A minibinder for an AsnC-family transcriptional regulator

The starting design, a 77-residue minibinder, laid its second strand alongside a strand of the target, an AsnC-family transcriptional regulator from Actinomycetes.

Target sequence: MPSSPDPVRPYASLDDTDRAILAELTMDGRLPNNALAERVGVAPSTCLARTRALRGCGAIRGFHAEVDPAAMGLPLQALISVRLSAHDRAVVDAFRARSVRLPGVVAVFHVAGADDYVLHVRAASADALRDFALDHLAVDPAVQHTQTSLIFEQVRGLG

Starting binder: NRVVSVDENLPARDAFDFGGRFIIVQMTLDRLADNRVVMVALFADPADGRLYRAKARYRADADGRLRQISAEIEEID

A model of the two together, with the target as the first chain:
């Protein structure tokens, strides 16, 4: 009985221990299993089995380094809101598919309200950010309006 | 406010040459009738805190390529 029900069937079977494991690994993905087990109050063998199950079911999607973009030569960050000229599915899907491949795009958000998308973009310089907008947004006749706001500071929430 | 007009045949990038000196505060892009595109940038000189607004007007050809029609830069009071 295979399907793609994950968006339809939420993770209702996860218990408080599972959620605590997720919370700890969200803050430190390299936390050793013994330390994780101590923090969540279970035996190390239980913690290991639970963590593996969380990866297997897709609750943990992966582990990645959180890198300062300046170290990658991309010190500027911006949010670019985008309004499309038409809202039929073909136009929206084409923009989404294209935008995820654009250089420097960290994330693409499909949003409600006056705009259709918000792009999180990293760039090497102000000139590169201008070039991004001209080369990839201004040239696209489907793009009716954009607004680029520089991100001066991003603080990781602890909630 | 002081306005500086820029030659209409400049490449699109030259109207907003920040040269690593200026900070973009905000930038907007609007598509208008007749294949026109307008970009407005608000930017600052970090050396003295002065604010500027640049407005560049472009015309898109059939392929979407942009050619700058005009540009103005104005210091904001």
């Amino acid at each position: 009985m295979p399907s793609s029900p994950d968006p339809v069937r939420p993770y209702a079977s996860l218990d408080d221990t599972d959620r605590a494991i997720l919370a700890e690994l969200t803050m430190d993905g390299r936390l050793p299993n013994n330390a994780l087990a101590e923090r969540v109050g279970v035996a190390p063998s239980t913690c290991l089995a639970r963590t593996r199950a969380l990866r297997g079911c897709g609750a943990i999607r992966g582990f990645h380094a959180e890198v300062d973009p300046a170290a990658m030569g991309l010190p500027l960050q911006a949010l670019i809101s985008v309004r499309l000229s038409a809202h039929d599915r073909a136009v929206v899907d084409a923009f989404r598919a294209r935008s995820v491949r654009l250089p420097g795009v960290v994330a693409v958000f499909h949003v409600a309200g006056a705009d259709d998308y918000v792009l999180h973009v990293r760039a090497a310089s102000a000139d590169a950010l201008r070039d991004f907008a001209l080369d990839h947004l201004a040239v696209d006749p489907a793009v009716q309006h954009t607004q680029t706001s520089l991100i001066f500071e991003q603080v990781r929430g602890l909630g | 406010n002081r306005v500086v007009s820029v030659d209409e045949n400049l490449p699109a990038r030259d109207a907003f040459d920040f040269g690593g000196r200026f900070i973009i505060v905000q930038m907007t892009l609007d598509r208008l009738a007749d294949n026109r595109v307008v970009m407005v940038a608000l930017f600052a000189d970090p050396a003295d805190g002065r604010l500027y607004r640049a407005k560049a007007r472009y015309r898109a050809d059939a392929d979407g390529r942009l050619r700058q029609i005009s540009a103005e830069i104005e210091e904001i009071d």

Every structure and binding effect described here was predicted by computation, not measured.

Binder residues 27 to 31 paired with the target's Gln144 to Thr148. The binder's Met39, Tyr58 and Leu66 covered a hydrophobic helical patch spanning the target's Ala133 to Val139, while its loop from Arg13 to Gly19 met the helix's charged end. Throughout, residues numbered above 100 are the target's and the rest are the binder's. Each round made three swaps together in the baseline, the best design so far, so no swap was tested alone.

In round 1, Phe18→Ile, Leu29→Met and Met39→Glu were detrimental to predicted binding. Ile18 lost phenylalanine's hold on Ala126 and Asp127, while Met29 reproduced leucine's contacts. Glu39 formed a salt bridge with Arg130 but left Ala133, and Arg13 lost its bridge to Asp135. The new charge pair apparently could not repay those losses.

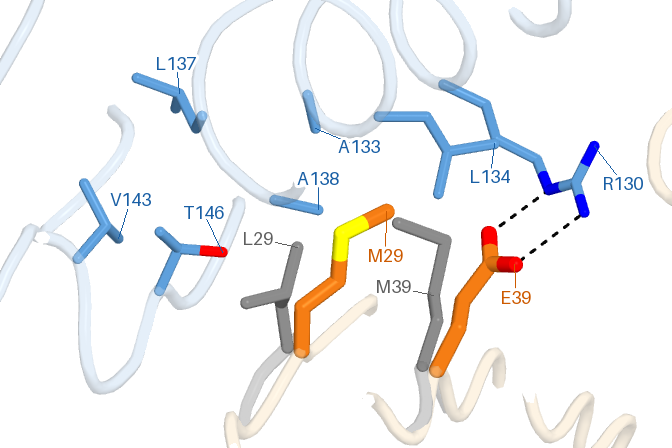
Leu29→Met and Met39→Glu near the target's Arg130, Leu134 and Ala138, with old side chains gray, new ones orange and target residues blue. In every panel, a dashed line is a polar contact in that particular model; the text goes by what most predictions agree on, which may be fewer bonds.

Carrying Arg13→Phe, Arg31→Asp and Val37→Ala, round 2's binder was severely impaired in predicted binding and could not be placed reliably. Arg13 had made salt bridges with Asp131 and Asp135, and Arg31 had hydrogen-bonded to the backbone of Ala138, Asp140 and Val143. Neither replacement can donate such side-chain bonds. Val37 had only grazed Ala138.

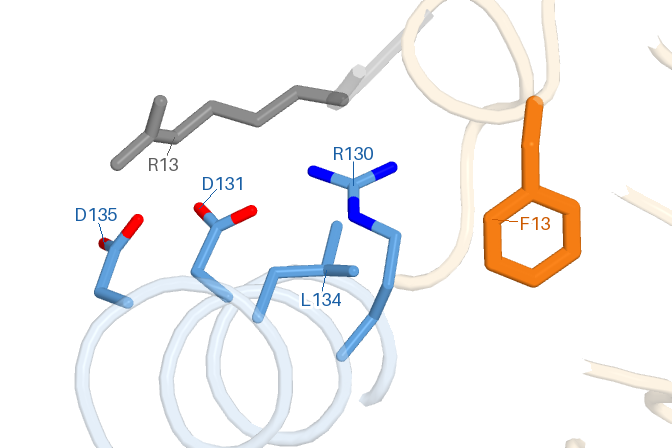
Arg13→Phe near the target's Asp131 and Asp135, with the variant laid onto the earlier design's pose.

Round 3's Arg13→Tyr, Phe16→Tyr and Thr28→Ser were unfavorable for modelled binding. Tyr13 gave up the salt bridges, Tyr16 lost the backbone hydrogen bond to Arg130, and Ser28, a methyl group smaller than threonine, merely brushed Gln147. All three positions had loosened.

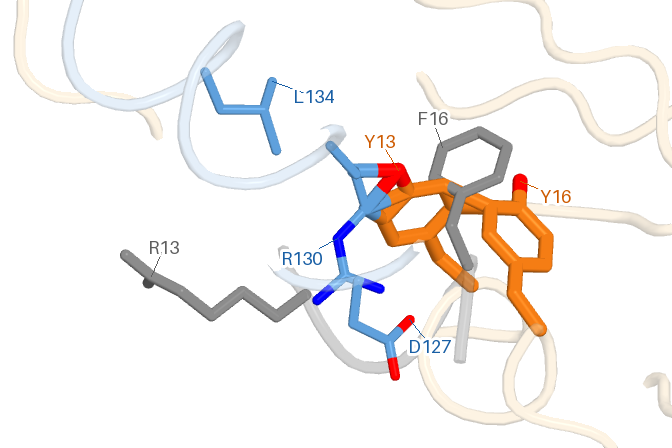
Arg13→Tyr and Phe16→Tyr near the target's Asp127 and Arg130, with the old binder laid onto the new pose.

For round 4's Arg13→Asn, Phe18→Tyr and Gly19→Arg, the predicted result was a loss relative to the baseline. Asn13 traded salt bridges for a hydrogen bond to Asp127, but residues 18 and 19 lost their backbone bonds to that aspartate, and Phe16 let go of Arg130's hydrogen bond. The loop seemed to have shifted.

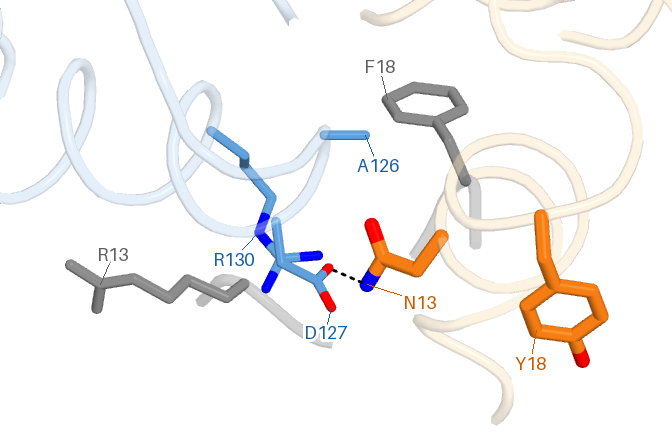
Arg13→Asn and Phe18→Tyr near the target's Ala126, Asp127 and Arg130, with the old binder laid onto the new pose.

Round 5 brought Ile23→Trp, Arg31→Thr and Met39→Ile: computed binding deteriorated sharply, leaving no trustworthy pose. Threonine is probably too short to reach the backbone groups that Arg31 had held. Bulkier Trp23 near Phe152, or branched Ile39 near Ala133 and Leu134, might also have fitted poorly.

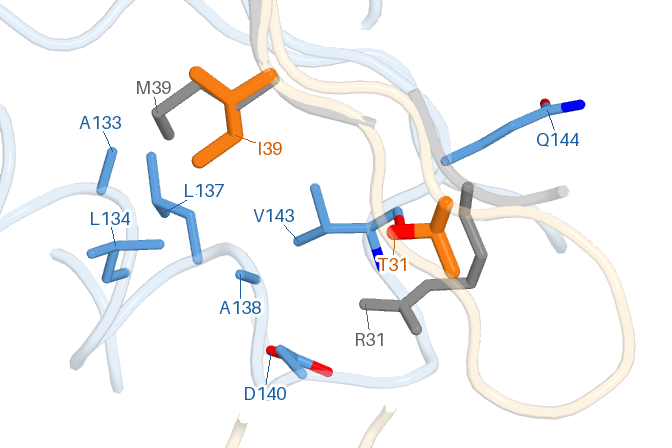
Arg31→Thr and Met39→Ile near the target's Leu134, Ala138, Asp140 and Val143.

In round 6, there was reason to expect much weaker binding from Phe16→Leu, Asp30→Asn and Arg31→Gly. Leu16 and Asn30 kept the hydrogen bonds to Arg130 and His145. Gly31 still paired with Gln144's backbone, but everything the arginine side chain had supplied was gone, as were Arg13's salt bridges. Strand pairing alone seemed insufficient.

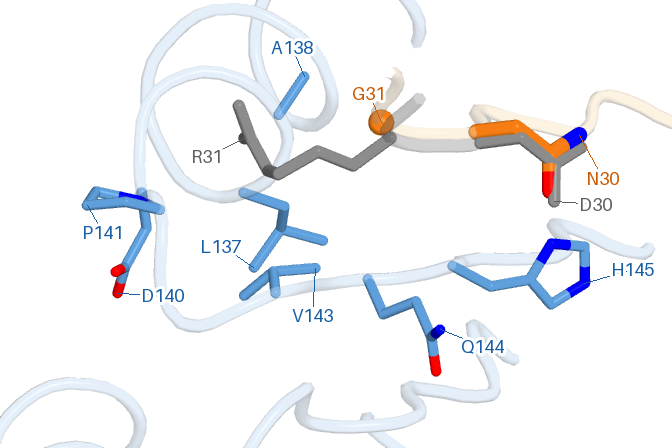
Arg31→Gly and Asp30→Asn near the target's Ala138, Asp140, Val143 and His145.

As far as predicted binding went, round 7's Val25→Phe, Leu29→Ile and Leu66→Tyr were beneficial, and this became the baseline. Where valine had hardly reached the target, Phe25 rested against Phe152 and made a backbone hydrogen bond with Leu150, extending the strand pairing. Ile29 moved from Ala138 to Ala133 and Leu134, while Tyr66 covered Leu134 and Ala138 instead of Ala138 and Val139. Longer pairing and a better hydrophobic fit plausibly helped, even though Arg13 no longer held the target consistently.

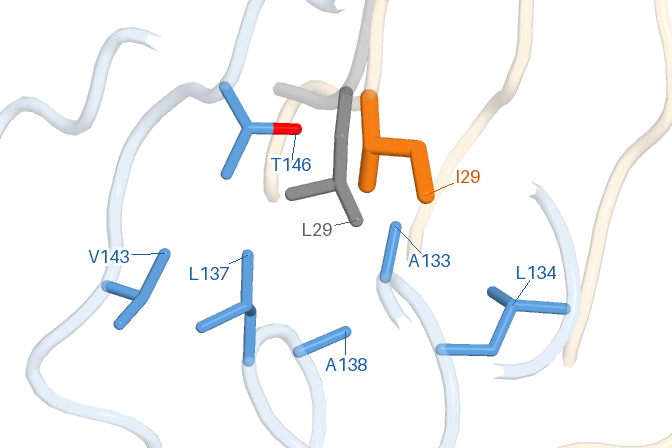
Leu29→Ile near the target's Ala133, Leu134, Ala138 and Thr146.

With Ile24→Thr, Arg31→Asp and Arg65→His, round 8's binder was greatly impaired in modelled binding, and its placement was uncertain. Ile24 had lain against Ala126 and Leu150, and Arg65 had formed a salt bridge with Asp135. Besides disturbing those sites, the round put a negative charge where backbone carbonyls had accepted Arg31's hydrogen bonds, a likely mismatch.

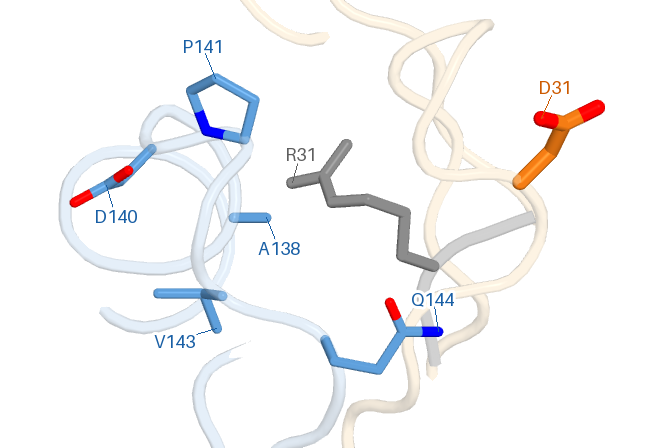
Arg31→Asp near the target's Ala138, Asp140 and Val143, with the variant laid onto the earlier design's pose.

Gly19→Arg, Val37→Leu and Tyr66→Met, in round 9, were unfavorable for predicted binding. Arg19 kept the backbone bond to Asp127 this time, and Leu37 gained a firmer contact with Ala138. Met66 retained Leu134 but traded Ala138 for Val139, while Ile24 slipped off Leu150. These modest changes did not clearly explain the decline.

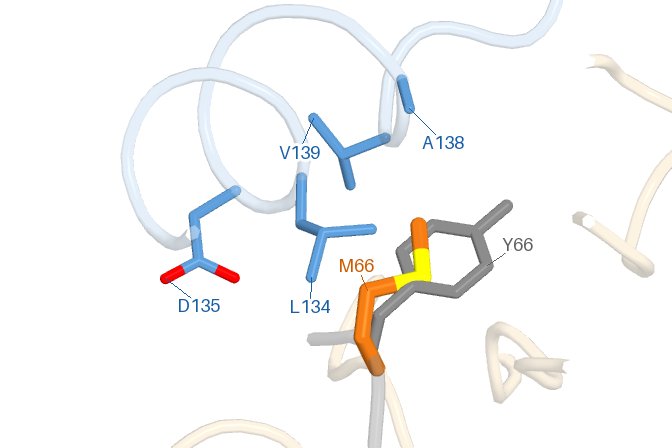
Tyr66→Met near the target's Leu134, Ala138 and Val139.

Round 10 examined Arg13→Lys, Phe18→Val and Tyr58→Phe, and computed binding fell below the baseline. Lys13 only skimmed Asp127, and Phe58 met Leu134 as tyrosine had. Val18 kept Ala126 but lost Asp127, as did Gly19's backbone, and residues 24 and 25 lost contacts with Leu150. The Phe18 ring may have been steadying this whole end of the interface.

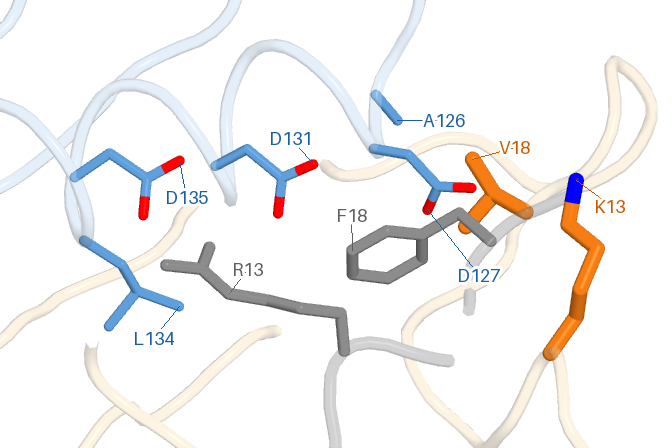
Phe18→Val and Arg13→Lys near the target's Ala126, Asp127 and Asp131.

Round 11 tried Arg13→His, Phe25→Leu and Met27→Gln: predicted binding deteriorated. Position 13 stayed disengaged, and Gln27 preserved methionine's contacts with Arg130 and Thr148, though with a more polar side chain. Leu25 still touched Phe152 but lacked the backbone bond to Leu150, so shortened pairing was a possible cause.

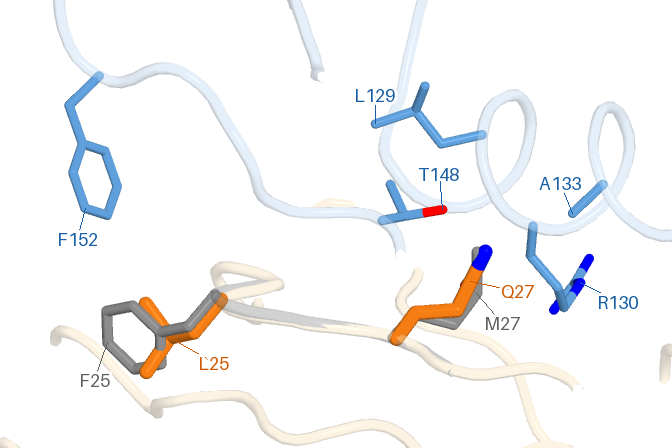
Met27→Gln and Phe25→Leu near the target's Arg130, Thr148 and Phe152.

Round 12's Phe25→Tyr, Arg31→Ala and Arg65→Asn were expected to make binding far weaker. Tyr25 kept Phe152 but lost the Leu150 bond, and Asn65 dropped the Asp135 salt bridge. Ala31 remained against Gln144 but could not replace arginine's side-chain hydrogen bonds. Small, polar and acidic replacements for Arg31 had now all accompanied large losses.

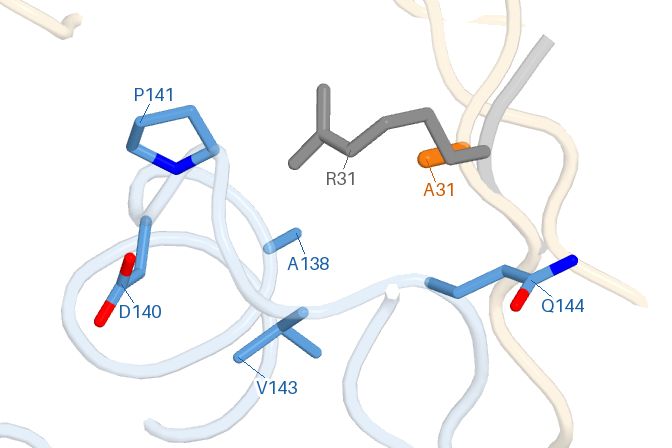
Arg31→Ala near the target's Ala138, Asp140, Val143 and Gln144.

In round 13, Phe18→Tyr, Gly19→Tyr and Gln26→Tyr were detrimental to modelled binding. Tyr26 added a hydrogen bond to Gln147, which glutamine had simply leaned against. However, residues 18 and 19 came away from the target and Phe16 lost its bond to Arg130, much as in round 4. Losing the loop's grip probably outweighed the gain.

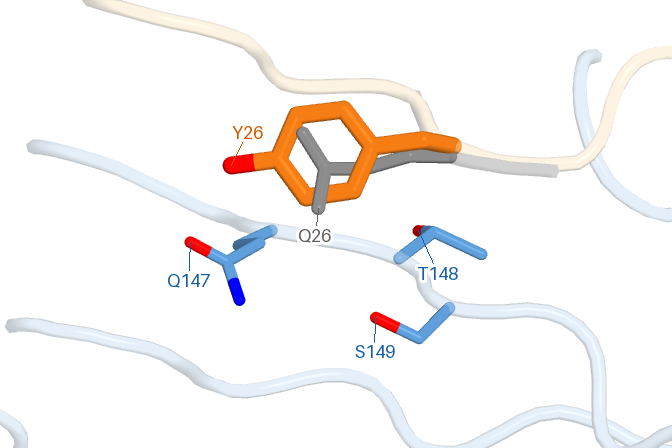
Gln26→Tyr near the target's Gln147, Thr148 and Ser149.

Carrying Asp14→Lys, Asp17→Arg and Ile24→Leu, round 14's binder was improved in predicted binding and became the baseline. Asp17 had sat near the like-charged Asp127, whereas Arg17 lay against it in a salt bridge. Turning repulsion into attraction was the likeliest explanation, although the new arginine was also close to the positive Arg130. Position 14 made no lasting contact before or after, and Leu24 kept isoleucine's contacts with Ala126 and Leu150.

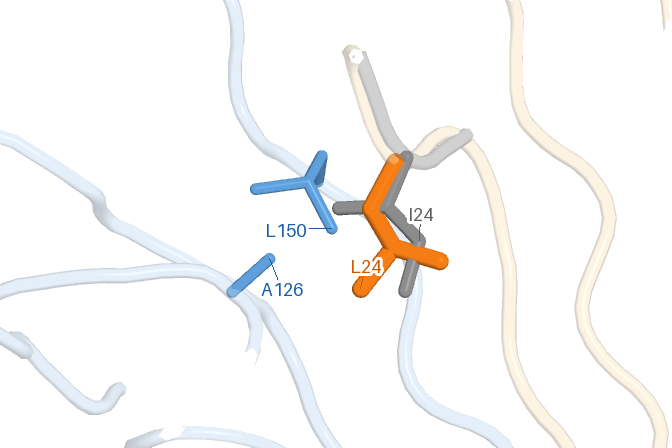
Ile24→Leu beside the target's Ala126 and Leu150.

Round 15's Leu24→Glu, Gln26→Thr and Tyr66→Phe were unfavorable for computed binding. Glu24 abandoned Ala126 and Leu150, nonpolar partners ill suited to a carboxylate. Phe22 and Phe25 took up that surface, but Ile23 and Phe25 left Phe152. Thr26 lost Gln147, while Phe66 matched tyrosine's contacts, suggesting that the trouble lay along the binder's second strand.

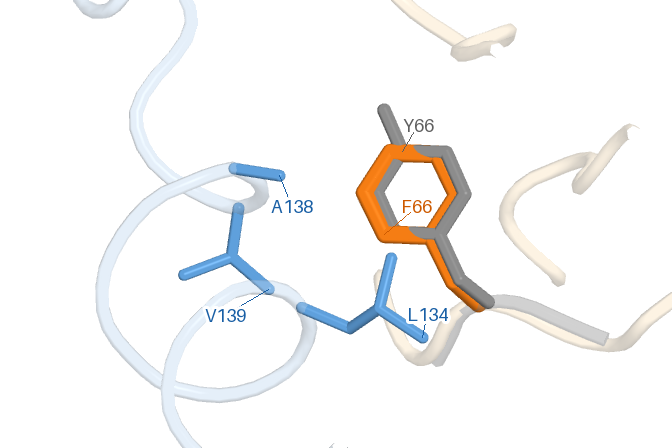
Tyr66→Phe near the target's Leu134, Ala138 and Val139.

For Leu24→His, Phe25→Leu and Arg65→Lys in round 16, the prediction was a large loss relative to the baseline. His24 kept Ala126 but not Leu150, and Leu25 again lacked the backbone bond to Leu150. Lys65 lost what had become a marginal contact with Asp135. Phe18 and Gly19 also lost contacts with Asp127, suggesting that strand and loop loosened together.

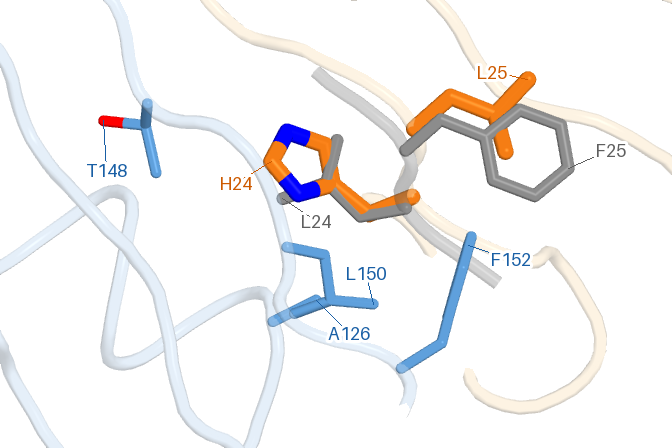
Phe25→Leu and Leu24→His near the target's Ala126, Leu150 and Phe152.

The best design overall came from round 14, carrying Asp14→Lys, Asp17→Arg, Ile24→Leu, Val25→Phe, Leu29→Ile and Leu66→Tyr. Its interface was modelled with confidence, and its predicted binding was far better than the starting design's.

Final binder: NRVVSVDENLPARKAFRFGGRFILFQMTIDRLADNRVVMVALFADPADGRLYRAKARYRADADGRYRQISAEIEEID

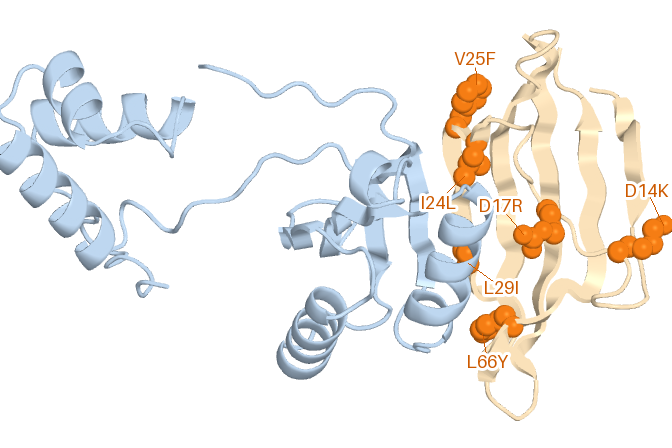
The final complex, with the target pale blue, the binder pale orange and side chains that differ from the start as orange spheres.

The predictions favor a binder that pairs with the target's strand all the way from Gln144 to Leu150. At one end they favor Arg31, whose long side chain donates hydrogen bonds to the backbone of Ala138, Asp140 and Val143. At the other they favor Phe25 against Phe152, with leucine or isoleucine at 24 covering Ala126 and Leu150. Between these, Met27 lies over Arg130 and Thr148, and Ile29, Tyr58 and Tyr66 supply hydrophobic surface around Leu134. In the loop they favor a positive residue at 17 facing Asp127, with Phe18 and Gly19 holding that aspartate through their backbones.

Although these preferences are inferred from grouped swaps, the predictions argue against replacing Arg31, putting polar or charged residues at 24, altering Phe18 or Phe25 even conservatively, and enlarging Gly19.